The starting design is an antibody Fv modelled against the GIY-YIG domain of UvrABC system protein C from Helicobacter hepaticus. Its heavy chain (HC) sits mainly on an acidic loop, while its light chain (LC) covers a strand and a neighboring hydrophobic patch.

Target: TQSGIYQFFDNEDTLLYVGKAKNLKNRIKSYLSIENKHIVPKNNLSPRIALMVSQITRIHTLLTNNEQDALILENSLIKSLKPKYNI

Starting design: VH: QVQLVQSGAEVKKPGASVKVSCKASGYTFTDHLIHWVRQAPGQGLEWMGRINPDNGRTKYAPRLQDRVTMTRDTSTSTVYMELSSLRSEDTAVYYCARDQGKSQTLPYWGQGTTVTVSS VL: DVVMTQSPLSLPVTLGQPASISCKSSQSLENILGYFYLNWFQQRPGQSPRRLIYEGDSRSSGVPDRFSGSGSGTDFTLKISRVEAEDVGVYYCMQSYAAPKTFGQGTRLEIK

The two are predicted to dock like this:
Amino acid sequence: TQSGIYQFFDNEDTLLYVGKAKNLKNRIKSYLSIENKHIVPKNNLSPRIALMVSQITRIHTLLTNNEQDALILENSLIKSLKPKYNI
Amino acid sequence: QVQLVQSGAEVKKPGASVKVSCKASGYTFTDHLIHWVRQAPGQGLEWMGRINPDNGRTKYAPRLQDRVTMTRDTSTSTVYMELSSLRSEDTAVYYCARDQGKSQTLPYWGQGTTVTVSS
Amino acid sequence: DVVMTQSPLSLPVTLGQPASISCKSSQSLENILGYFYLNWFQQRPGQSPRRLIYEGDSRSSGVPDRFSGSGSGTDFTLKISRVEAEDVGVYYCMQSYAAPKTFGQGTRLEIK
Repeated sequence: TQSGIYQFFDNEDTLLYVGKAKNLKNRIKSYLSIENKHIVPKNNLSPRIALMVSQITRIHTLLTNNEQDALILENSLIKSLKPKYNI
Repeated sequence: QVQLVQSGAEVKKPGASVKVSCKASGYTFTDHLIHWVRQAPGQGLEWMGRINPDNGRTKYAPRLQDRVTMTRDTSTSTVYMELSSLRSEDTAVYYCARDQGKSQTLPYWGQGTTVTVSS
Repeated sequence: DVVMTQSPLSLPVTLGQPASISCKSSQSLENILGYFYLNWFQQRPGQSPRRLIYEGDSRSSGVPDRFSGSGSGTDFTLKISRVEAEDVGVYYCMQSYAAPKTFGQGTRLEIK
């Protein structure tokens, strides 16, 4: 329901991916669900994205006031942190 | 029947180093991280760091990172924690603990190794 | 670092009565999907810590159902519905969200 950025981390605290969304919850649910306390990848993901999602242990979100701020923050984090799965 | 069996008690002088071992059995050694947690007498628990046995990568608590080294030997399914430049405040029981798959919730603990630092 | 604050630090309880331990974190341990990065451990005298509750409310194998975890956001609670003599020990919460992993100060449960 809120705009912002999300970060996916693995169990070694490696930053796997940074993304942005108008609705963070809906965007994250497009990758995965939590079933019996486990992250389960959605069936329709490419093999590369499915592999990334299978490694996620921590999901961090940062709310922004608007989409433009989310875009700026996302770009800054991708540039500075070079997440493993961002292109 | 996951087991983590640690080396025996150590008595050390200030300035020395100690190396504690933790032998894992009952699971595939390289599939899970091993964490180290210590507990000074009468005190709470302090996370020291963890090691990925598959690739040897470590993460250390910032307070200890210049004095702690964690290594592993995959041929013996053993991890090691070495703490250098010992001080009296390093007197503690040192535990190894294994994570649970993708969660870092520590379901399995070693029996603990008492390290006493005294002059 | 995520700071974990427990209360009370000392908890004398009459056998058979309920007990409740609070744990508060300096930042949310609940993600946007409702997953909790909060765990509870029991340490009996002379023993290693034992995980009781993980991921907020899941009991570890072999833990009696008189132990339960609850909470959300930054506020979490461990409850023992009826305290037994074997429950004597120190209880710790731990956040598993970020390194360094951090524990609460501990709550010493004693039978009065």

Numbering is sequential along each chain, and residues without an HC or LC label belong to the target. HC Leu33, HC Arg50 and HC Asn52 meet the loop from Asn11 to Asp13. LC Tyr37 and LC Tyr97 hydrogen-bond along Thr57 to His60, LC Ile32 and LC Leu33 rest against the helix around Lys25, and LC CDR2 surrounds Lys37. All structures, and all gains or losses in binding, are computed rather than measured.

Q: What happens with HC Leu33 to Arg, LC Ile32 to Leu, LC Leu33 to Tyr and LC Tyr37 to Val?

A: This variant is expected to hurt greatly. It has no reliable pose, so its contacts are unknown. Valine cannot reproduce the hydrogen bonds from LC Tyr37 to the Thr57 and Ile59 backbone, but any of the substitutions could contribute.

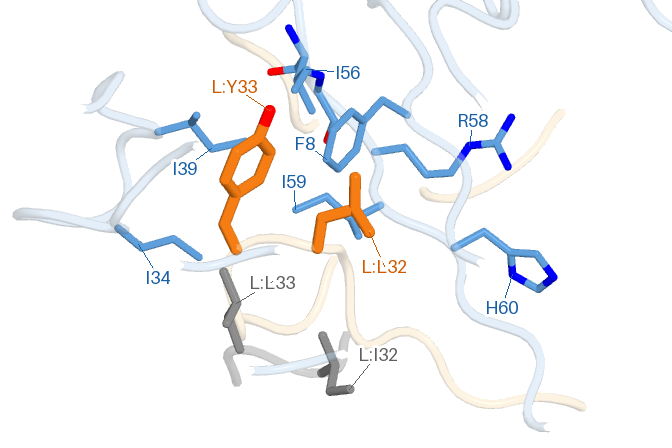
LC Leu33 to Tyr and LC Ile32 to Leu are overlaid on the earlier pose near Ile34 and Ile59, with old side chains gray, new ones orange and target residues blue. Here and below, any dashes link polar atoms that lie close in one sampled model; the text counts only contacts that most of the models share.

Q: How do LC Leu33 to Phe and LC Glu55 to Gln fare?

A: The calculation strongly disfavors them. The glutamine keeps the Lys37 contacts, while the phenylalanine trades Lys25 for Leu32. LC Tyr37 and HC Lys102 each lose a backbone hydrogen bond, suggesting that the larger ring shifts the fit.

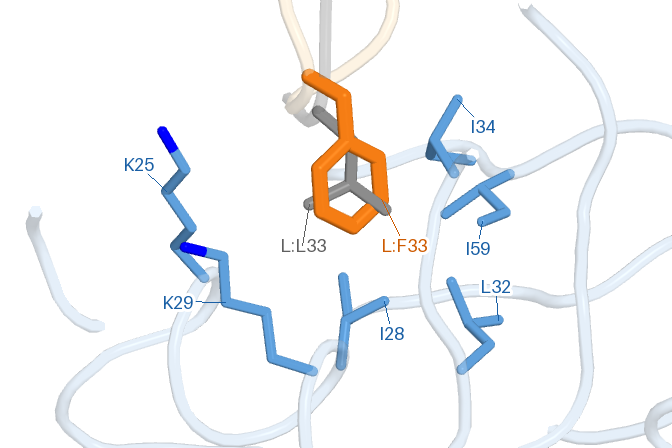
LC Leu33 to Phe is shown among Lys25, Ile28, Leu32 and Ile34.

Q: What about LC Tyr54 to Asn with LC Ala99 to Asp?

A: The pair is expected to hurt. LC position 54 loses its faint contact with Lys37, and the new aspartate puts negative charge beside Asp13, where repulsion is plausible.

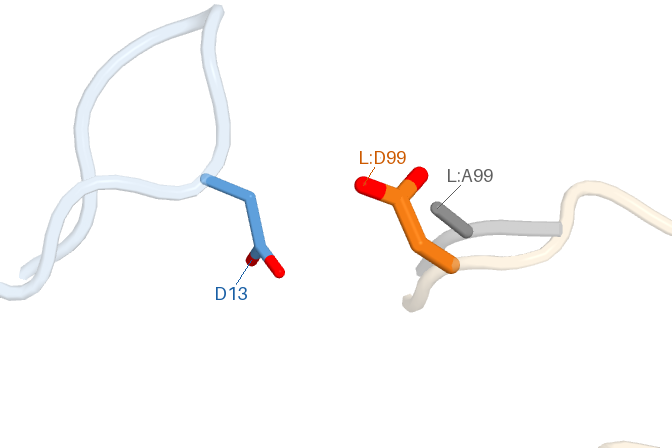
LC Ala99 to Asp appears beside Asp13.

Q: What follows from LC Gly56 to Leu and LC Ser96 to Asp?

A: They are expected to help, and both enter the working design. LC Leu56 makes no lasting target contact, while LC Asp96 just reaches Arg58, whose charge may suit it. HC Lys59 now meets Asp13. LC Tyr97 stops packing against Arg58 and switches to a backbone hydrogen bond with His60.

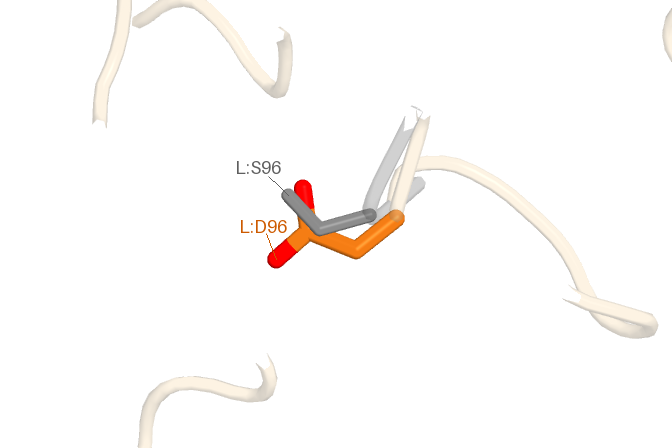
LC Ser96 to Asp is shown with no target residue close enough to draw.

Q: How do HC Asn52 to Arg, HC Arg57 to Asn, LC Ile32 to Glu and LC Asp96 to Arg compare?

A: They are heavily disfavored, and no dependable pose emerges. Both original HC residues engaged Glu12. Other possible costs are a charge where LC Ile32 lay against Leu24, and an arginine facing Arg58.

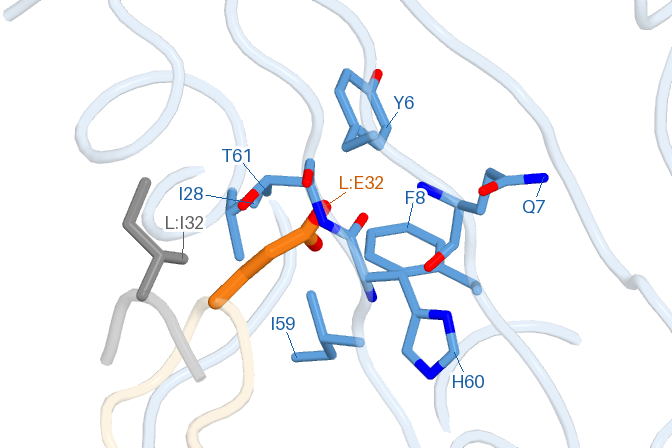
LC Ile32 to Glu is overlaid on the earlier pose near Ile28, Ile59 and Thr61.

Q: What comes of HC Leu33 to Lys and LC Tyr37 to Trp?

A: They are expected to hurt badly. The lysine exchanges packing on Asn11 and Glu12 for a hydrogen bond to the Asn11 backbone. Tryptophan still lies against Arg58 but lacks the hydroxyl and loses the Thr57 and Ile59 bonds. A new salt bridge from LC Asp96 to Arg58 does not compensate.

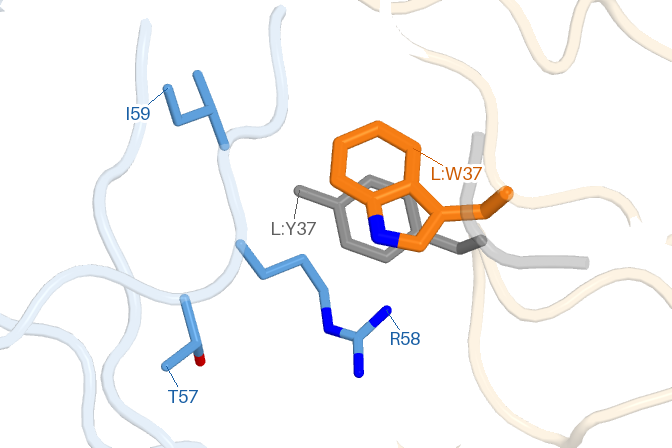
LC Tyr37 to Trp faces Thr57, Arg58 and Ile59.

Q: What about LC Ser58 to Gly with LC Asp96 to Glu?

A: The calculation favors this pair, and both are kept. Glycine gives up a hydrogen bond to Lys37, against which LC Tyr54 now packs. The glutamate still only grazes Arg58. These contacts do not clearly explain the gain.

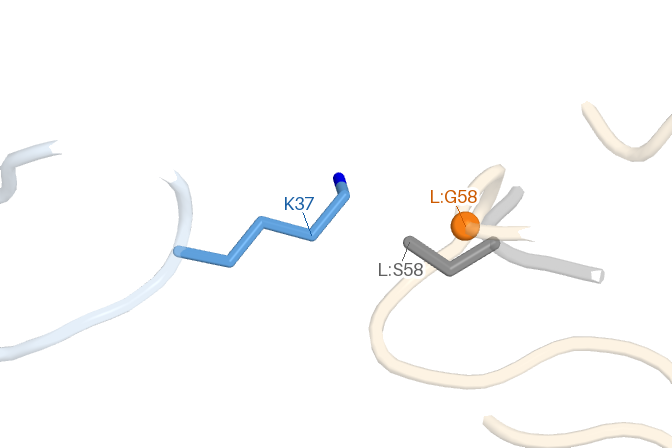
LC Ser58 to Gly appears beside Lys37.

Q: How do HC Asp99 to Gly, LC Leu33 to Tyr, LC Tyr37 to Pro and LC Glu96 to Phe fare?

A: The variant is strongly disfavored and cannot be placed with confidence. Proline cannot supply the tyrosine's bonds to the target strand, and a ring at LC position 33 may crowd Ile28 and Ile34.

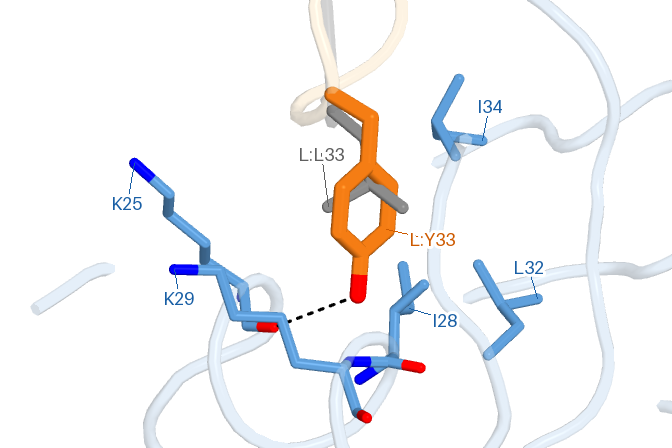
LC Leu33 to Tyr is shown with Ile28, Lys29 and Ile34.

Q: What happens with HC Lys102 to Ser and LC Glu55 to Met?

A: These are expected to hurt. Methionine preserves the Lys37 contacts, but serine loses the hydrogen bond to the Ser54 backbone and most of the Thr57 packing, probably because it is too short. The salt bridge from HC Arg50 to Asp13 also goes.

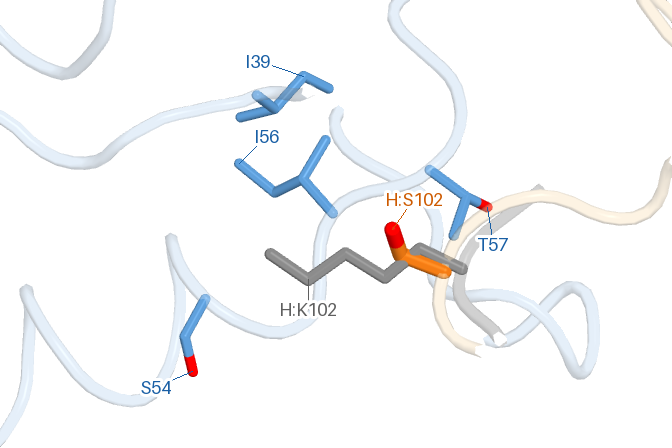
HC Lys102 to Ser appears near Ser54, Ile56 and Thr57.

Q: What comes of HC Arg57 to Asn, HC Pro107 to Ala, LC Tyr35 to Thr and LC Tyr97 to Trp?

A: Together they are expected to help, and all join the working design. Tryptophan keeps the backbone bonds to Arg58 and His60 and may offer His60 a broader surface. The threonine sheds packing on Ile34 and Lys37, and both HC positions have little or no target contact. HC Arg50 moves its salt bridge from Asp13 to Glu12, and HC Lys102 gains Gln55. No single substitution can be credited.

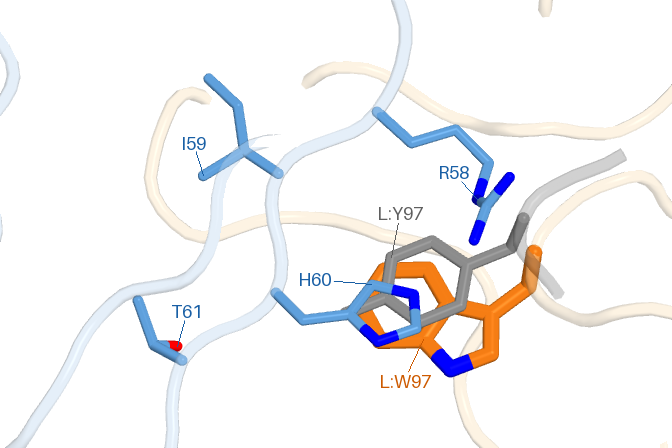
LC Tyr97 to Trp lies alongside Arg58 and His60.

Q: How do HC Leu33 to Arg and LC Asn31 to Glu compare?

A: The calculation disfavors them by a wide margin. The arginine hydrogen-bonds to Asn11 but leaves Glu12, and the glutamate presses against Ile59. LC Tyr37 loses its Thr57 bond, so the new charged groups may disturb the existing fit.

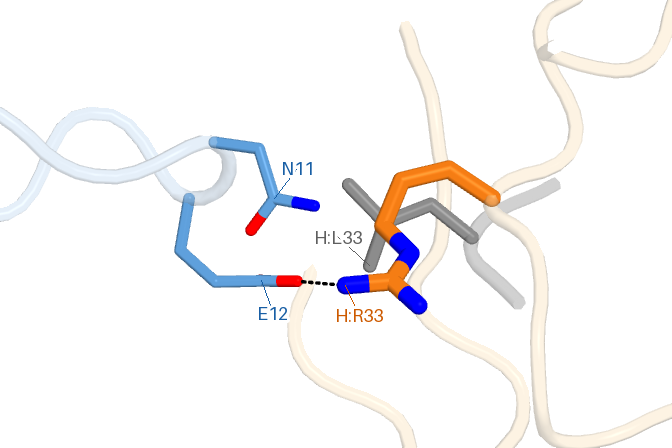
HC Leu33 to Arg faces Asn11 and Glu12.

Q: What about LC Asn31 to Lys, LC Gly58 to Asp, LC Glu96 to Tyr and LC Trp97 to Tyr?

A: This set is expected to hurt greatly. LC Asp58 gains a salt bridge to Lys37, but LC Lys31 makes no lasting contact and LC Tyr97 lacks the backbone bond to Arg58. Tyrosine made that bond earlier, so its new aromatic neighbor may be responsible.

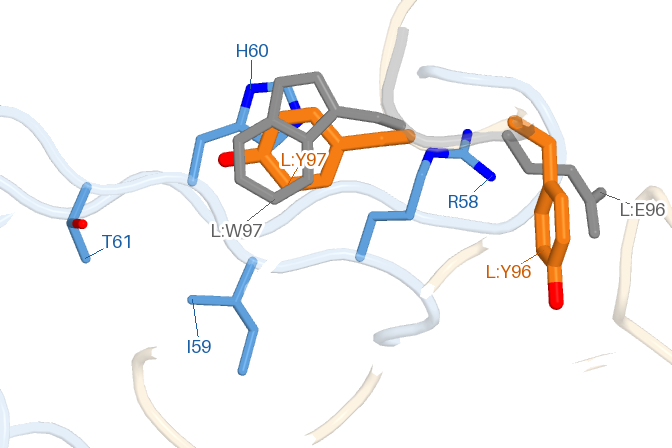
LC Trp97 to Tyr and LC Glu96 to Tyr are shown with Arg58 and His60.

Q: What follows from HC Leu33 to Phe, LC Gly58 to Asp, LC Glu96 to Phe and LC Trp97 to Tyr?

A: These too are strongly disfavored. HC Phe33 retains the loop packing and LC Asp58 pairs with Lys37, yet LC Tyr97 loses the Arg58 bond and LC Tyr37 the Thr57 bond. Strand hydrogen bonds may matter more than an added salt bridge.

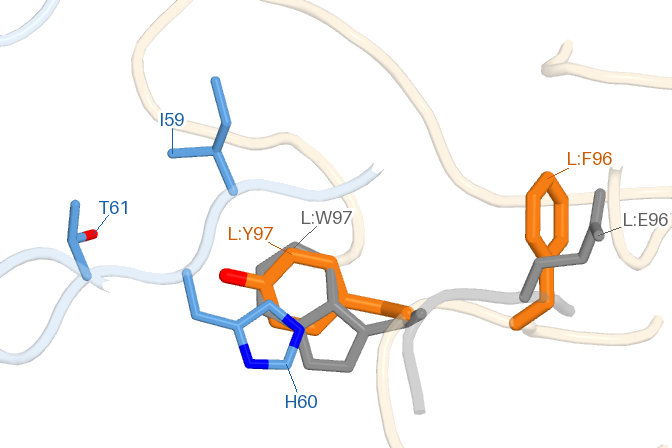
LC Trp97 to Tyr and LC Glu96 to Phe appear near Ile59, His60 and Thr61.

Q: How do HC Leu33 to Arg, HC Asn52 to Arg, HC Lys102 to Arg and LC Tyr37 to Gln fare?

A: They are expected to hurt severely, and the pose is uncertain. Every replaced residue had direct contacts. Arginine complements the acidic loop in charge but may be too bulky there.

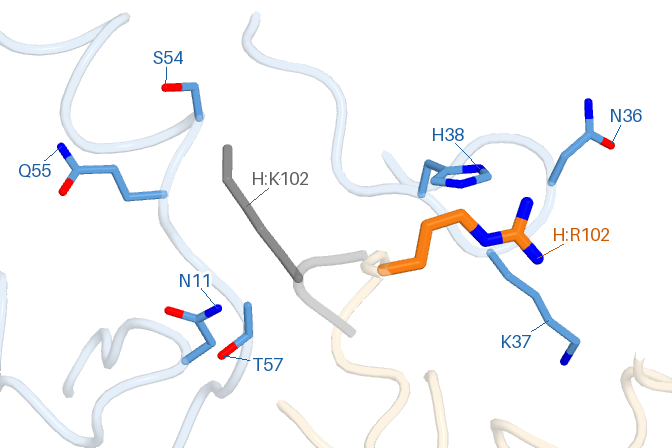
HC Lys102 to Arg is overlaid on the earlier pose near Ser54, Gln55 and Thr57.

Q: What happens with LC Tyr37 to Met and LC Trp97 to Gln?

A: The calculation sharply disfavors the pair and finds no trustworthy arrangement. Flexible side chains replace the rings that lay against Arg58 and His60, probably weakening the hold on that strand.

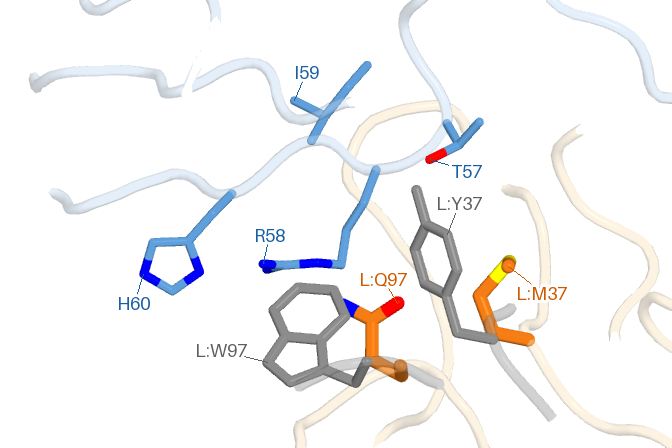
LC Trp97 to Gln and LC Tyr37 to Met are shown with Thr57 through His60.

Q: What comes of HC Leu33 to Asn, HC Asn52 to Tyr, HC Asn57 to Lys and LC Tyr54 to Asp?

A: The variant is expected to hurt considerably. HC Asn33 bonds to the Asn11 backbone and HC Lys57 to Thr14, but the leucine's packing is gone. Glu12 loses its hydrogen bond from HC position 52 and its salt bridge with HC Arg50, while LC Asp54 only brushes Lys37. The new polar contacts seem a poor exchange.

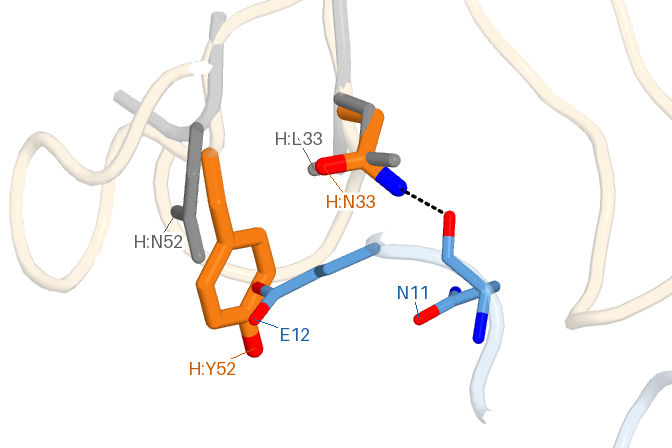
HC Leu33 to Asn and HC Asn52 to Tyr face Asn11 and Glu12.

Q: How do LC Tyr54 to Leu and LC Glu55 to Asp compare?

A: They are expected to make little difference, and the working design stays as it is. The leucine has less contact with Lys37, while the aspartate keeps both the packing and the backbone bond there. The ring appears dispensable.

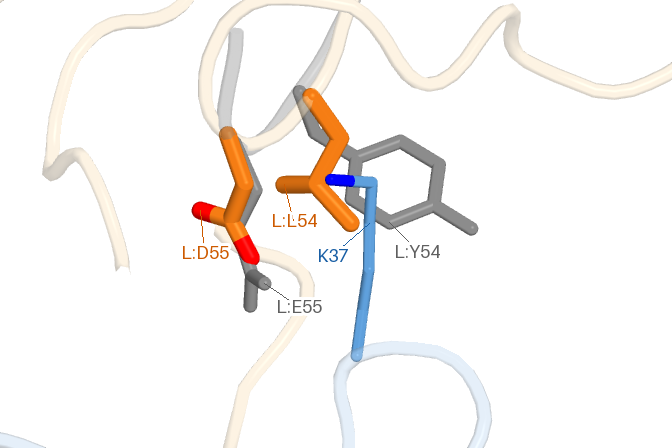
LC Glu55 to Asp and LC Tyr54 to Leu appear beside Lys37.

Q: What about LC Tyr37 to Phe with LC Gly58 to Leu?

A: The pair is heavily disfavored, with no reliable pose. Phenylalanine removes only the hydroxyl, which points to the Thr57 and Ile59 hydrogen bonds, although leucine might also crowd Lys37.

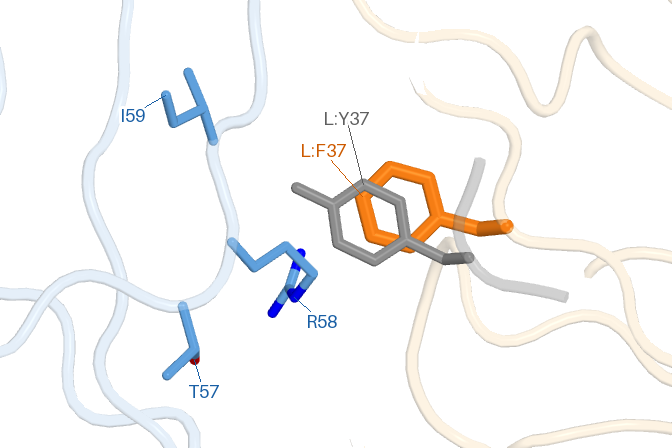
LC Tyr37 to Phe is shown with Thr57, Arg58 and Ile59.

The best design overall is strongly favored over the start by the calculation. It carries HC Arg57 to Asn, HC Pro107 to Ala, LC Tyr35 to Thr, LC Gly56 to Leu, LC Ser58 to Gly, LC Ser96 to Glu and LC Tyr97 to Trp, and its interface is predicted with confidence.

Final design: VH: QVQLVQSGAEVKKPGASVKVSCKASGYTFTDHLIHWVRQAPGQGLEWMGRINPDNGNTKYAPRLQDRVTMTRDTSTSTVYMELSSLRSEDTAVYYCARDQGKSQTLAYWGQGTTVTVSS VL: DVVMTQSPLSLPVTLGQPASISCKSSQSLENILGTFYLNWFQQRPGQSPRRLIYELDGRSSGVPDRFSGSGSGTDFTLKISRVEAEDVGVYYCMQEWAAPKTFGQGTRLEIK

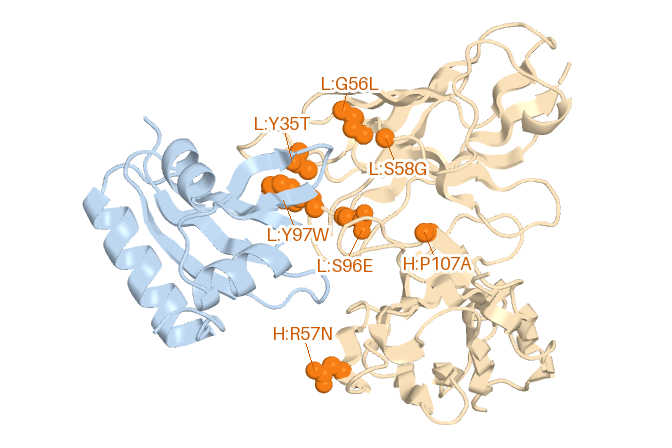
The final complex shows the target in pale blue and the binder in pale orange, with side chains that differ from the start as orange spheres.

Against this target, the predictions favor a binder that hydrogen-bonds along the strand from Thr57 to His60, with tyrosine at LC 37 and an aromatic residue at LC 97, tryptophan in the best design. Every variant replacing LC Tyr37 is strongly disfavored, though none changes it alone. An acidic residue appears to suit LC 96, near Arg58, and aliphatic side chains at LC 32 and LC 33 suit the helix. At the acidic loop, the favored set is HC Leu33 for packing, with HC Arg50 and HC Asn52 engaging Glu12, while the long HC Lys102 reaches Ser54. Around Lys37, LC Asp57 supplies a salt bridge, and LC 54 and LC 55 allow some variation.

Judging from combined substitutions, the predictions argue against aromatic rings at LC 33 or LC 96, polar or charged residues at HC 33, bulk at HC 52, an acid beside Asp13, and new salt bridges that come at the cost of hydrogen bonds to the strand.